# Mutating a minibinder against a limonene-1,2-epoxide hydrolase domain protein

The target was a limonene-1,2-epoxide hydrolase domain-containing protein from Betaproteobacteria.

Target sequence, possibly a single domain: MQSTLEQRNIDIVRNFCADWSKCSNQALLPYFTEDAVYHNMPWAPLKGHQAIGDFLAPFWSMLDSITFDVLNIAANGAVIFTERVDYFRFKNGGKLDLPVNGVFELNAEGKITQWREYWDLADWIKQGGPAG

Starting binder sequence: SEPVEAIELQIEQIEELIEELEERVKENDEDSEPIKSFIEFLKQYVREARRIIRKQRREERRQ

Predicted starting complex, target first:
Amino acid sequence: MQSTLEQRNIDIVRNFCADWSKCSNQALLPYFTEDAVYHNMPWAPLKGHQAIGDFLAPFWSMLDSITFDVLNIAANGAVIFTERVDYFRFKNGGKLDLPVNGVFELNAEGKITQWREYWDLADWIKQGGPAG
Amino acid sequence: SEPVEAIELQIEQIEELIEELEERVKENDEDSEPIKSFIEFLKQYVREARRIIRKQRREERRQ
């Protein structure tokens, strides 16, 4: 069963996912608390706006576009689960279609405090990155 | 497991991954073109990350 708060949290995460197409730290960092932890599971977690922004910025310089296609979304209180395919299109012509399960934890103000990204590094390697 | 507050540590992890993948290319009897392309992506990412961080630090010193 889904509460009004759970629906608000779902809407926030949907908006966050949609805003990835803006390819912008200015658009995305305000979704996070200042001490938020962003964890792509193959790598170490990143804490805080500076680390998160520094991680994302090279992608913005390399990407032509990115779309998060949210296939399924569900809430358990403040924990939001997404099943997505993320479509990266790079300026050099490279393409990556990456299946991702994402888990978001939100605080009472609706800011992301934790974001865990589960995806298959071997699948990304098979697609060869953005070599076109 | 500890969160990283400075991206330089994650860049080091990416460079270790590059080294590991380069070794797999030497040992792998499968088509290595996807792995080589991914290595080049990671190298480009690291170059861009360092360029952006250096620019930010110059701008911070000016303010």

All structures here were computed models, and all binding outcomes were predictions drawn from them rather than measurements.

## 1. Glu2 to His and Ser37 to Ala

Mutating the binder's Glu2 to His and Ser37 to Ala weakened the modelled interaction, so the starting design remained the reference, the best design so far. In helix 2, Ser37 had rested against target Gly128 and Ala131, whereas Ala reached only Gly128. His2, in the N-terminal loop, made no lasting contact, and binder Val4 lost its backbone hydrogen bonds to target Pro45 and Lys47. Either mutation could have been responsible.

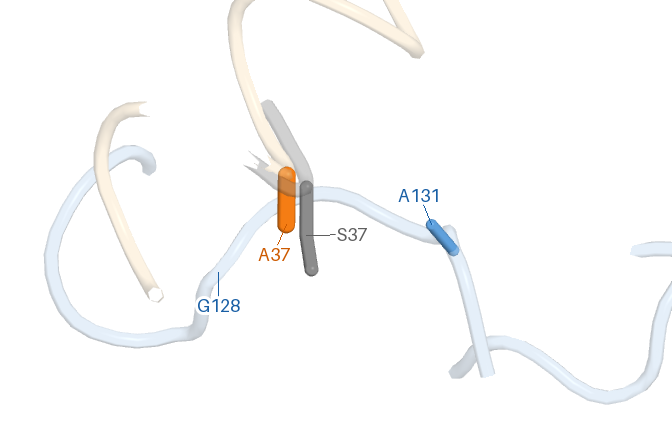
Ser37 to Ala near target Gly128 and Ala131, with the old side chain gray, the new one orange and target residues blue. Here and below, any dashes link polar atoms that lie close in one sampled model; a bond that most other predictions lack is treated as absent in the text.

## 2. Ala6 to Gln and Phe38 to Ala

Ala6 to Gln with Phe38 to Ala was favored by the calculation and became the reference. In helix 1, Ala6 had no stable partner, but Gln reached target Leu46, Lys47 and Ala51 and hydrogen-bonded to the Lys47 backbone. In helix 2, Ala38 gave up Phe's contacts with target Leu121 and Ile125 while staying against Trp124. The longer Gln may have anchored helix 1, or the smaller Ala may have eased the fit.

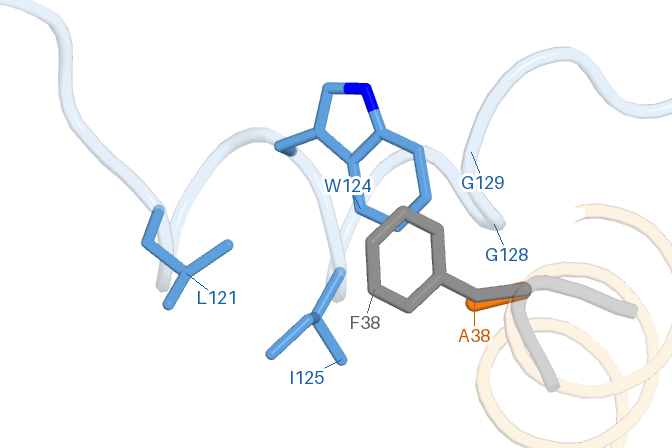
Phe38 to Ala beside target Leu121, Trp124, Ile125 and Gly128.

## 3. Ile7 to Phe and Phe41 to Tyr

The predicted effect of Ile7 to Phe and Phe41 to Tyr was negative, and both were dropped. Phe7 in helix 1 met target Asp54 and Phe55, as Ile had. Phe41 in helix 2 had nestled among target Met62, Phe90, Trp124 and Pro130, but Tyr lost Phe90 and Trp124. Its hydroxyl may have suited this greasy pocket poorly.

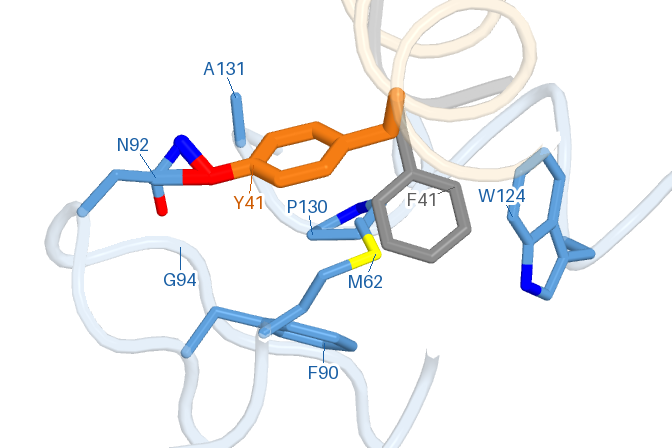
Phe41 to Tyr among target Met62, Phe90, Trp124 and Pro130.

## 4. Gln6 to Pro and Gln10 to Arg

The calculation disfavored Gln6 to Pro with Gln10 to Arg, both in helix 1, and the reference stood. Arg10 preserved Gln's contacts with target Trp43, Ala44, Leu46 and Phe55. Pro6, however, lost the packing and the hydrogen bond to target Lys47 that Gln had supplied. Proline cannot donate a hydrogen bond, which made it the likelier cause.

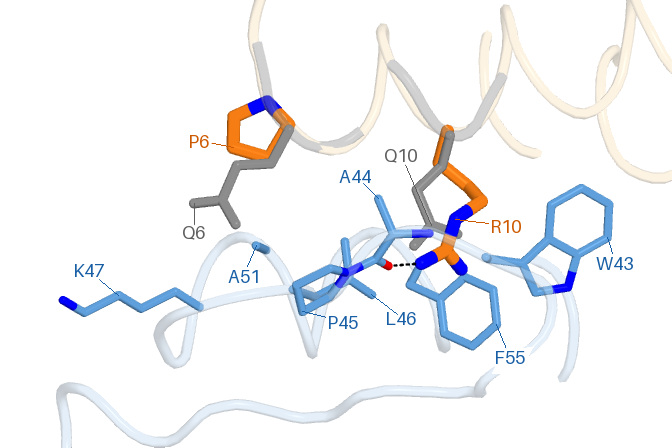
Gln6 to Pro and Gln10 to Arg along target Trp43 through Lys47, with Ala51 and Phe55.

## 5. Ile14 to Val and Gln44 to Phe

Ile14 to Val plus Gln44 to Phe was predicted to be harmful and was not kept. Binder position 14, in helix 1, still touched target Trp43, and position 44, in helix 2, still touched target Met62. The contacts did not explain the decline.

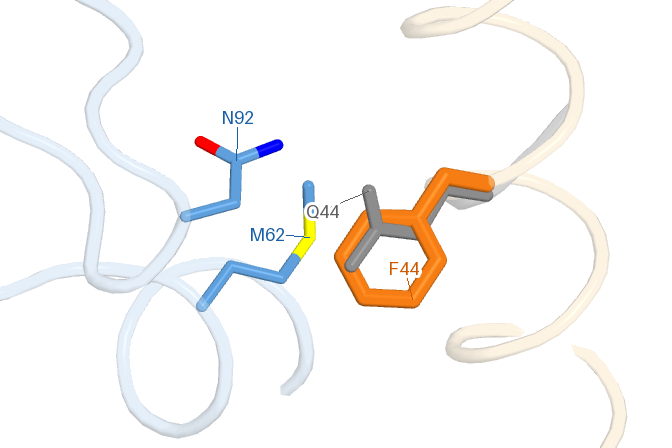
Gln44 to Phe near target Met62 and Asn92.

## 6. Ile14 to Pro and Leu21 to Phe

With Ile14 to Pro and Leu21 to Phe, the modelled interaction got much weaker, leaving the reference unchanged. Phe21 lay against target Ile125 as Leu had, but Pro14 lost target Trp43, and binder Gln6 let go of target Lys47. A proline in the middle of helix 1 probably distorted it, disturbing contacts several turns away.

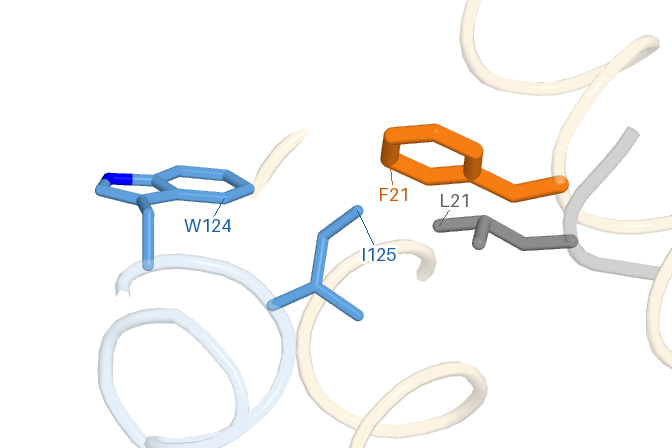
Leu21 to Phe beside target Trp124 and Ile125.

## 7. Pro34 to Ser and Ala49 to Leu

Pro34 to Ser and Ala49 to Leu, both in helix 2, had a positive predicted effect, making this variant the reference. Pro34 had only grazed target Ile125 through Gly128, whereas Ser hydrogen-bonded to the Ile125 backbone and leaned on Lys126. Leu49 settled against target Pro58, which Ala had scarcely reached. Removing the proline or adding nonpolar surface could each have helped.

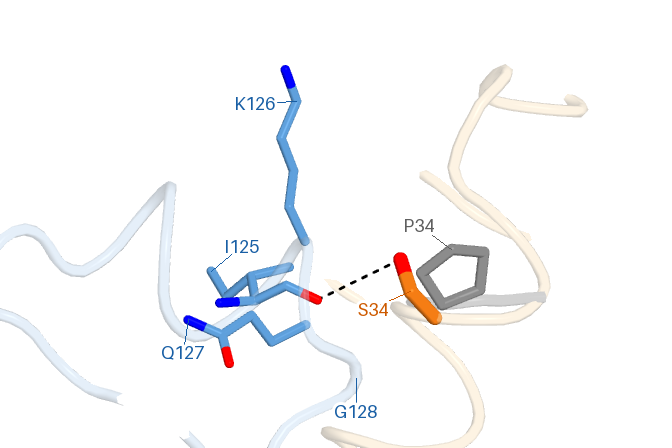
Pro34 to Ser beside target Ile125, Lys126, Gln127 and Gly128.

## 8. Leu17 to Lys and Leu49 to Lys

Leu17 to Lys with Leu49 to Lys was strongly disfavored by the calculation and was discarded. In helix 1, Lys17 kept Leu's contact with target Trp43 but lost Leu121. In helix 2, Lys49 stayed on target Pro58 and added a hydrogen bond to the Asp54 backbone. That bond presumably could not repay the cost of placing charges against nonpolar surfaces.

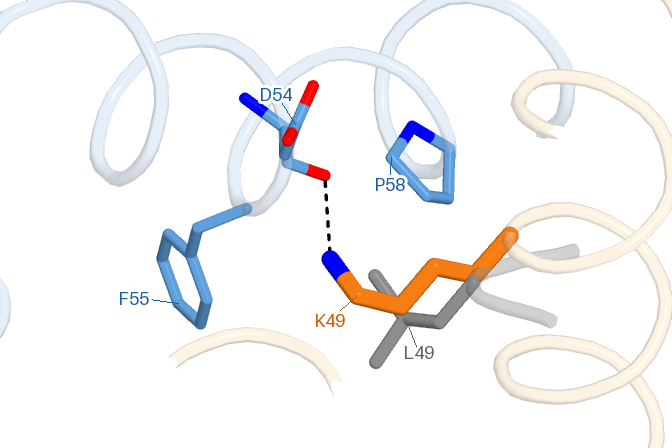
Leu49 to Lys near target Asp54, Phe55 and Pro58.

## 9. Glu40 to Asp and Leu42 to Phe

Glu40 to Asp and Leu42 to Phe were predicted to be harmless but brought no gain, so the reference stayed. In helix 2, neither acid at position 40 held a target contact, and Phe42 met target Trp124 just as Leu had. The larger ring found no new partner.

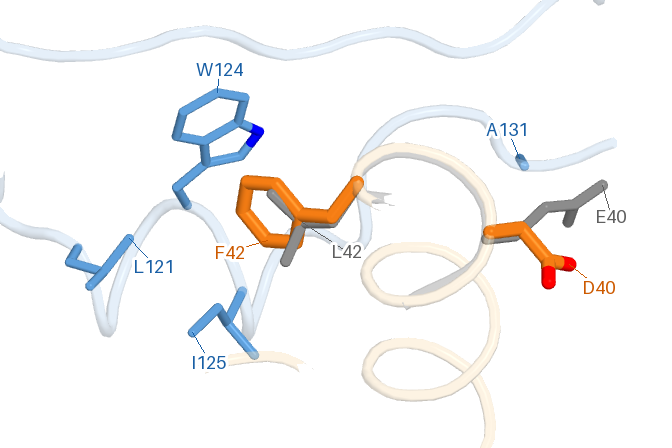
Glu40 to Asp and Leu42 to Phe near target Leu121, Trp124, Ile125 and Ala131.

## 10. Gln10 to Ile and Gln56 to Arg

The modelled interaction got stronger with Gln10 to Ile and Gln56 to Arg, and this variant became the reference. In helix 1, Ile10 gave up a hydrogen bond to the target's Ala44 backbone but lay against Trp43, Ala44, Leu46 and Phe55. In helix 2, Arg56 replaced Gln's hydrogen bond to target Asp54 with a salt bridge and also touched Gln50. Both seemed well matched, one to a hydrophobic patch and one to an acid, though their shares could not be separated.

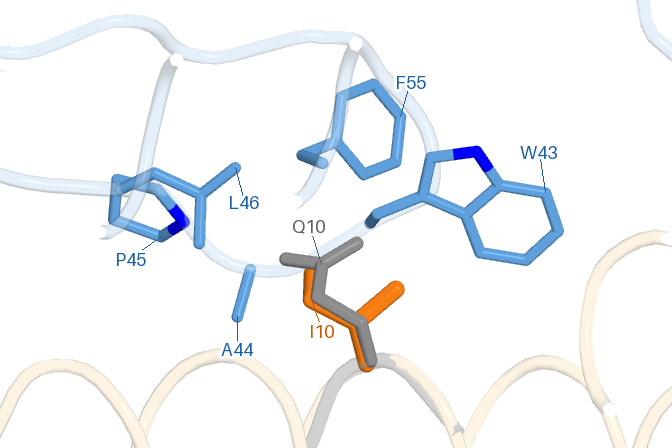
Gln10 to Ile among target Trp43, Ala44, Leu46 and Phe55.

## 11. Gln6 to Lys and Arg56 to Tyr

Gln6 to Lys and Arg56 to Tyr had a strongly negative predicted effect, and neither was retained. Lys6 merely brushed target Pro45 and Leu46, losing Gln's hydrogen bond to Lys47. Tyr56 still reached target Gln50 and hydrogen-bonded to Asp54, but could not form the salt bridge. Losing polar anchors on both helices plausibly explained the drop.

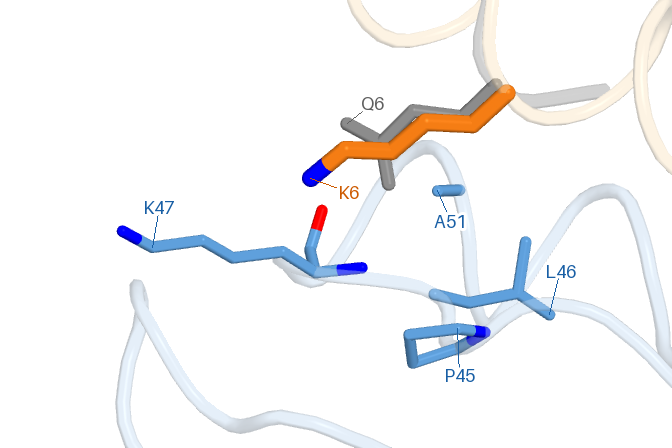
Gln6 to Lys near target Pro45, Leu46, Lys47 and Ala51.

## 12. Ile14 to Met and Ser34 to Ala

The calculation was indifferent to Ile14 to Met with Ser34 to Ala, and the reference was kept. Met14 took over Ile's contact with target Trp43. Ala34 stayed against target Lys126 without the hydrogen bond to Ile125, suggesting that this bond had been dispensable.

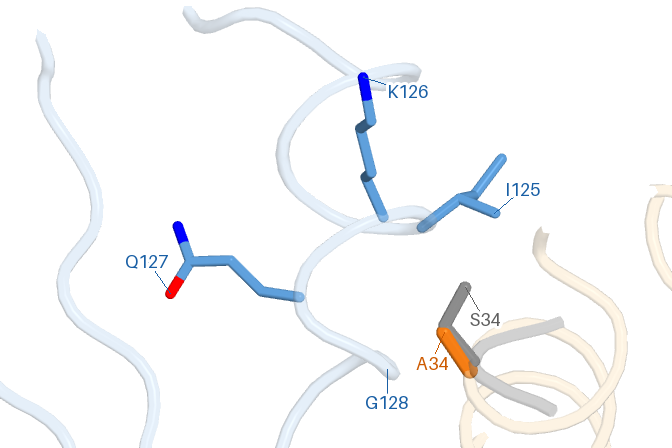
Ser34 to Ala beside target Ile125 through Gly128.

## 13. Tyr45 to Gln and Glu48 to Leu

Tyr45 to Gln and Glu48 to Leu, in helix 2, left the modelled interaction about the same and were not adopted. Tyr45 had covered target Phe55, Pro58 and Phe59 and hydrogen-bonded to the Phe55 backbone, while Gln only skimmed the two phenylalanines. Leu48 kept target Pro58 and added Met62, perhaps offsetting that loss.

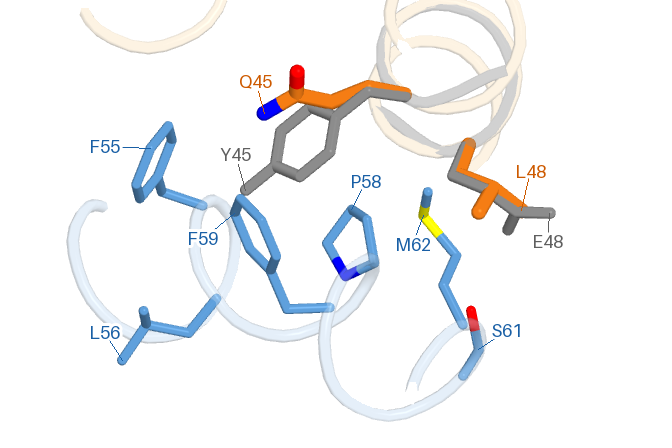
Tyr45 to Gln and Glu48 to Leu near target Phe55, Pro58, Phe59 and Met62.

## 14. Phe41 to Met and Gln44 to Tyr

The predicted effect of Phe41 to Met with Gln44 to Tyr was neutral, so the reference held. Met41 lost target Phe90 but retained Met62, Trp124 and Pro130, and Tyr44 touched target Met62 as Gln had. A flexible nonpolar side chain apparently filled the pocket adequately.

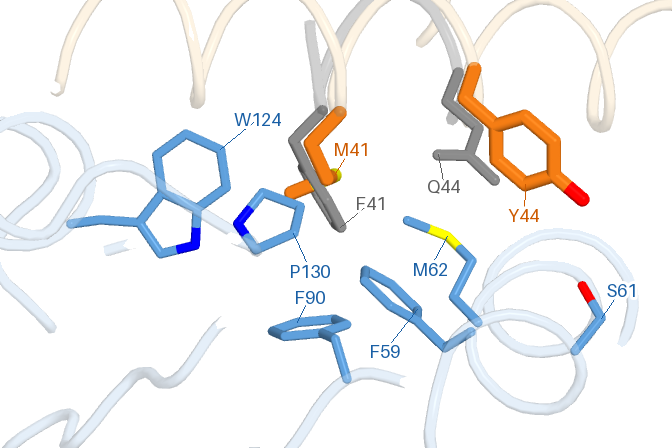
Phe41 to Met and Gln44 to Tyr around target Met62, Phe90, Trp124 and Pro130.

## 15. Ile7 to Lys and Ser37 to His

Ile7 to Lys with Ser37 to His was predicted to be harmful and was set aside. Lys7 formed a salt bridge with target Asp54 but abandoned Ile's contacts with Ala51 and Phe55. His37 added target Gly132 to Gly128 and Ala131. The lost nonpolar packing may have outweighed these gains.

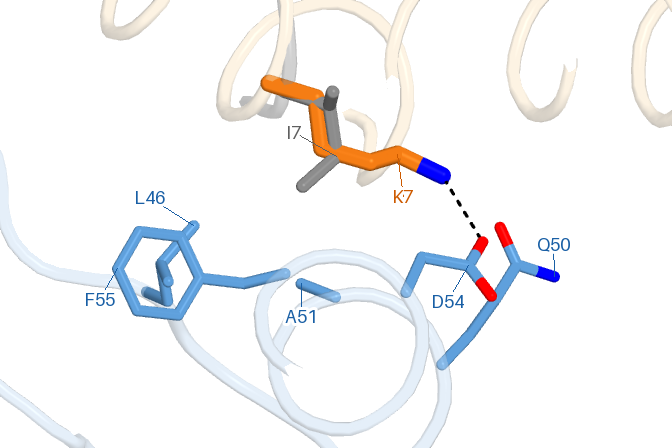
Ile7 to Lys near target Ala51, Asp54 and Phe55.

## 16. Leu17 to Phe and Gln44 to Phe

Leu17 to Phe and Gln44 to Phe made no clear predicted difference, and the reference remained. Phe17 kept target Trp43 and Leu121 and added Ile125, while Phe44 stayed on target Met62. This tolerance of Phe44 hinted that Val14 had caused the decline in variant 5, although a gain from Phe17 could have masked a cost.

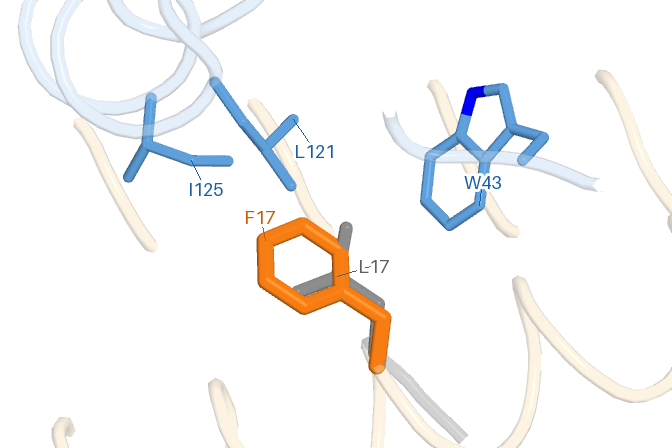
Leu17 to Phe among target Trp43, Leu121 and Ile125.

## 17. Gln13 to Leu and Tyr45 to Ile

The calculation disfavored Gln13 to Leu with Tyr45 to Ile, and both were rejected. In helix 1, Leu13 kept target Trp43 and Ala44 but lost Gln's hydrogen bond to the Ala44 backbone. Ile45 touched target Phe59 and Met62, giving up Phe55 and Pro58. Since Tyr45 had been replaceable in variant 13, its loss alone was an uncertain explanation.

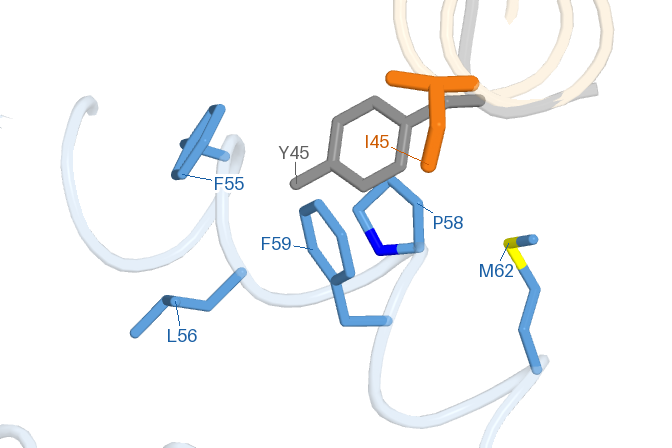
Tyr45 to Ile near target Phe55, Pro58, Phe59 and Met62.

## What the predictions favor against this target

Variant 10 was the best overall, with a confidently modelled interface and a much stronger predicted interaction than the start. It carried Ala6 to Gln, Gln10 to Ile, Pro34 to Ser, Phe38 to Ala, Ala49 to Leu and Gln56 to Arg.

Final binder sequence: SEPVEQIELIIEQIEELIEELEERVKENDEDSESIKSAIEFLKQYVRELRRIIRKRRREERRQ

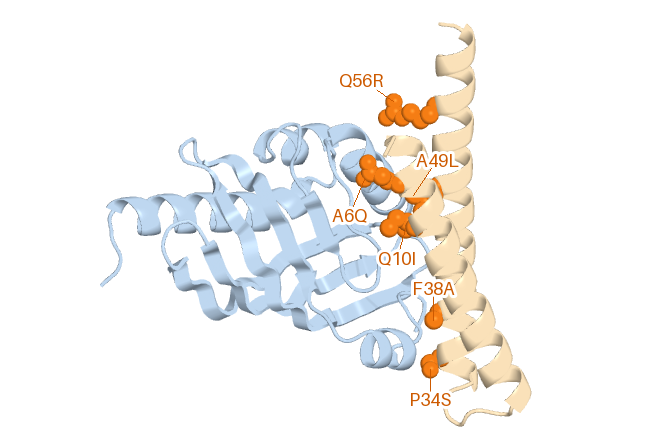
The final complex, with the target pale blue, the binder pale orange and side chains that differ from the start as orange spheres.

Because mutations came in pairs, preferences at single positions remained inferences. On helix 1, the predictions favored nonpolar side chains at binder positions 7, 10, 14 and 17, covering target Trp43, Leu46, Phe55 and Leu121. Binder Gln6 and Gln13 flanked these, hydrogen-bonding to the target backbone at Lys47 and Ala44.

On helix 2, the favored pattern was small residues at 34, 37 and 38 along target Trp124 through Ala131, and Phe or Met at 41 in the pocket lined by target Met62 and Trp124. Binder Tyr45 and Leu49 covered target Pro58, and Arg56 paired with target Asp54. Binder positions 40, 42 and 44 appeared more forgiving.

The predictions argued against proline at binder positions 6 and 14, lysine at 6, 7, 17 and 49, and, more tentatively, tyrosine at 41 and 56. New polar bonds did not rescue variants that gave up hydrophobic packing to lysine.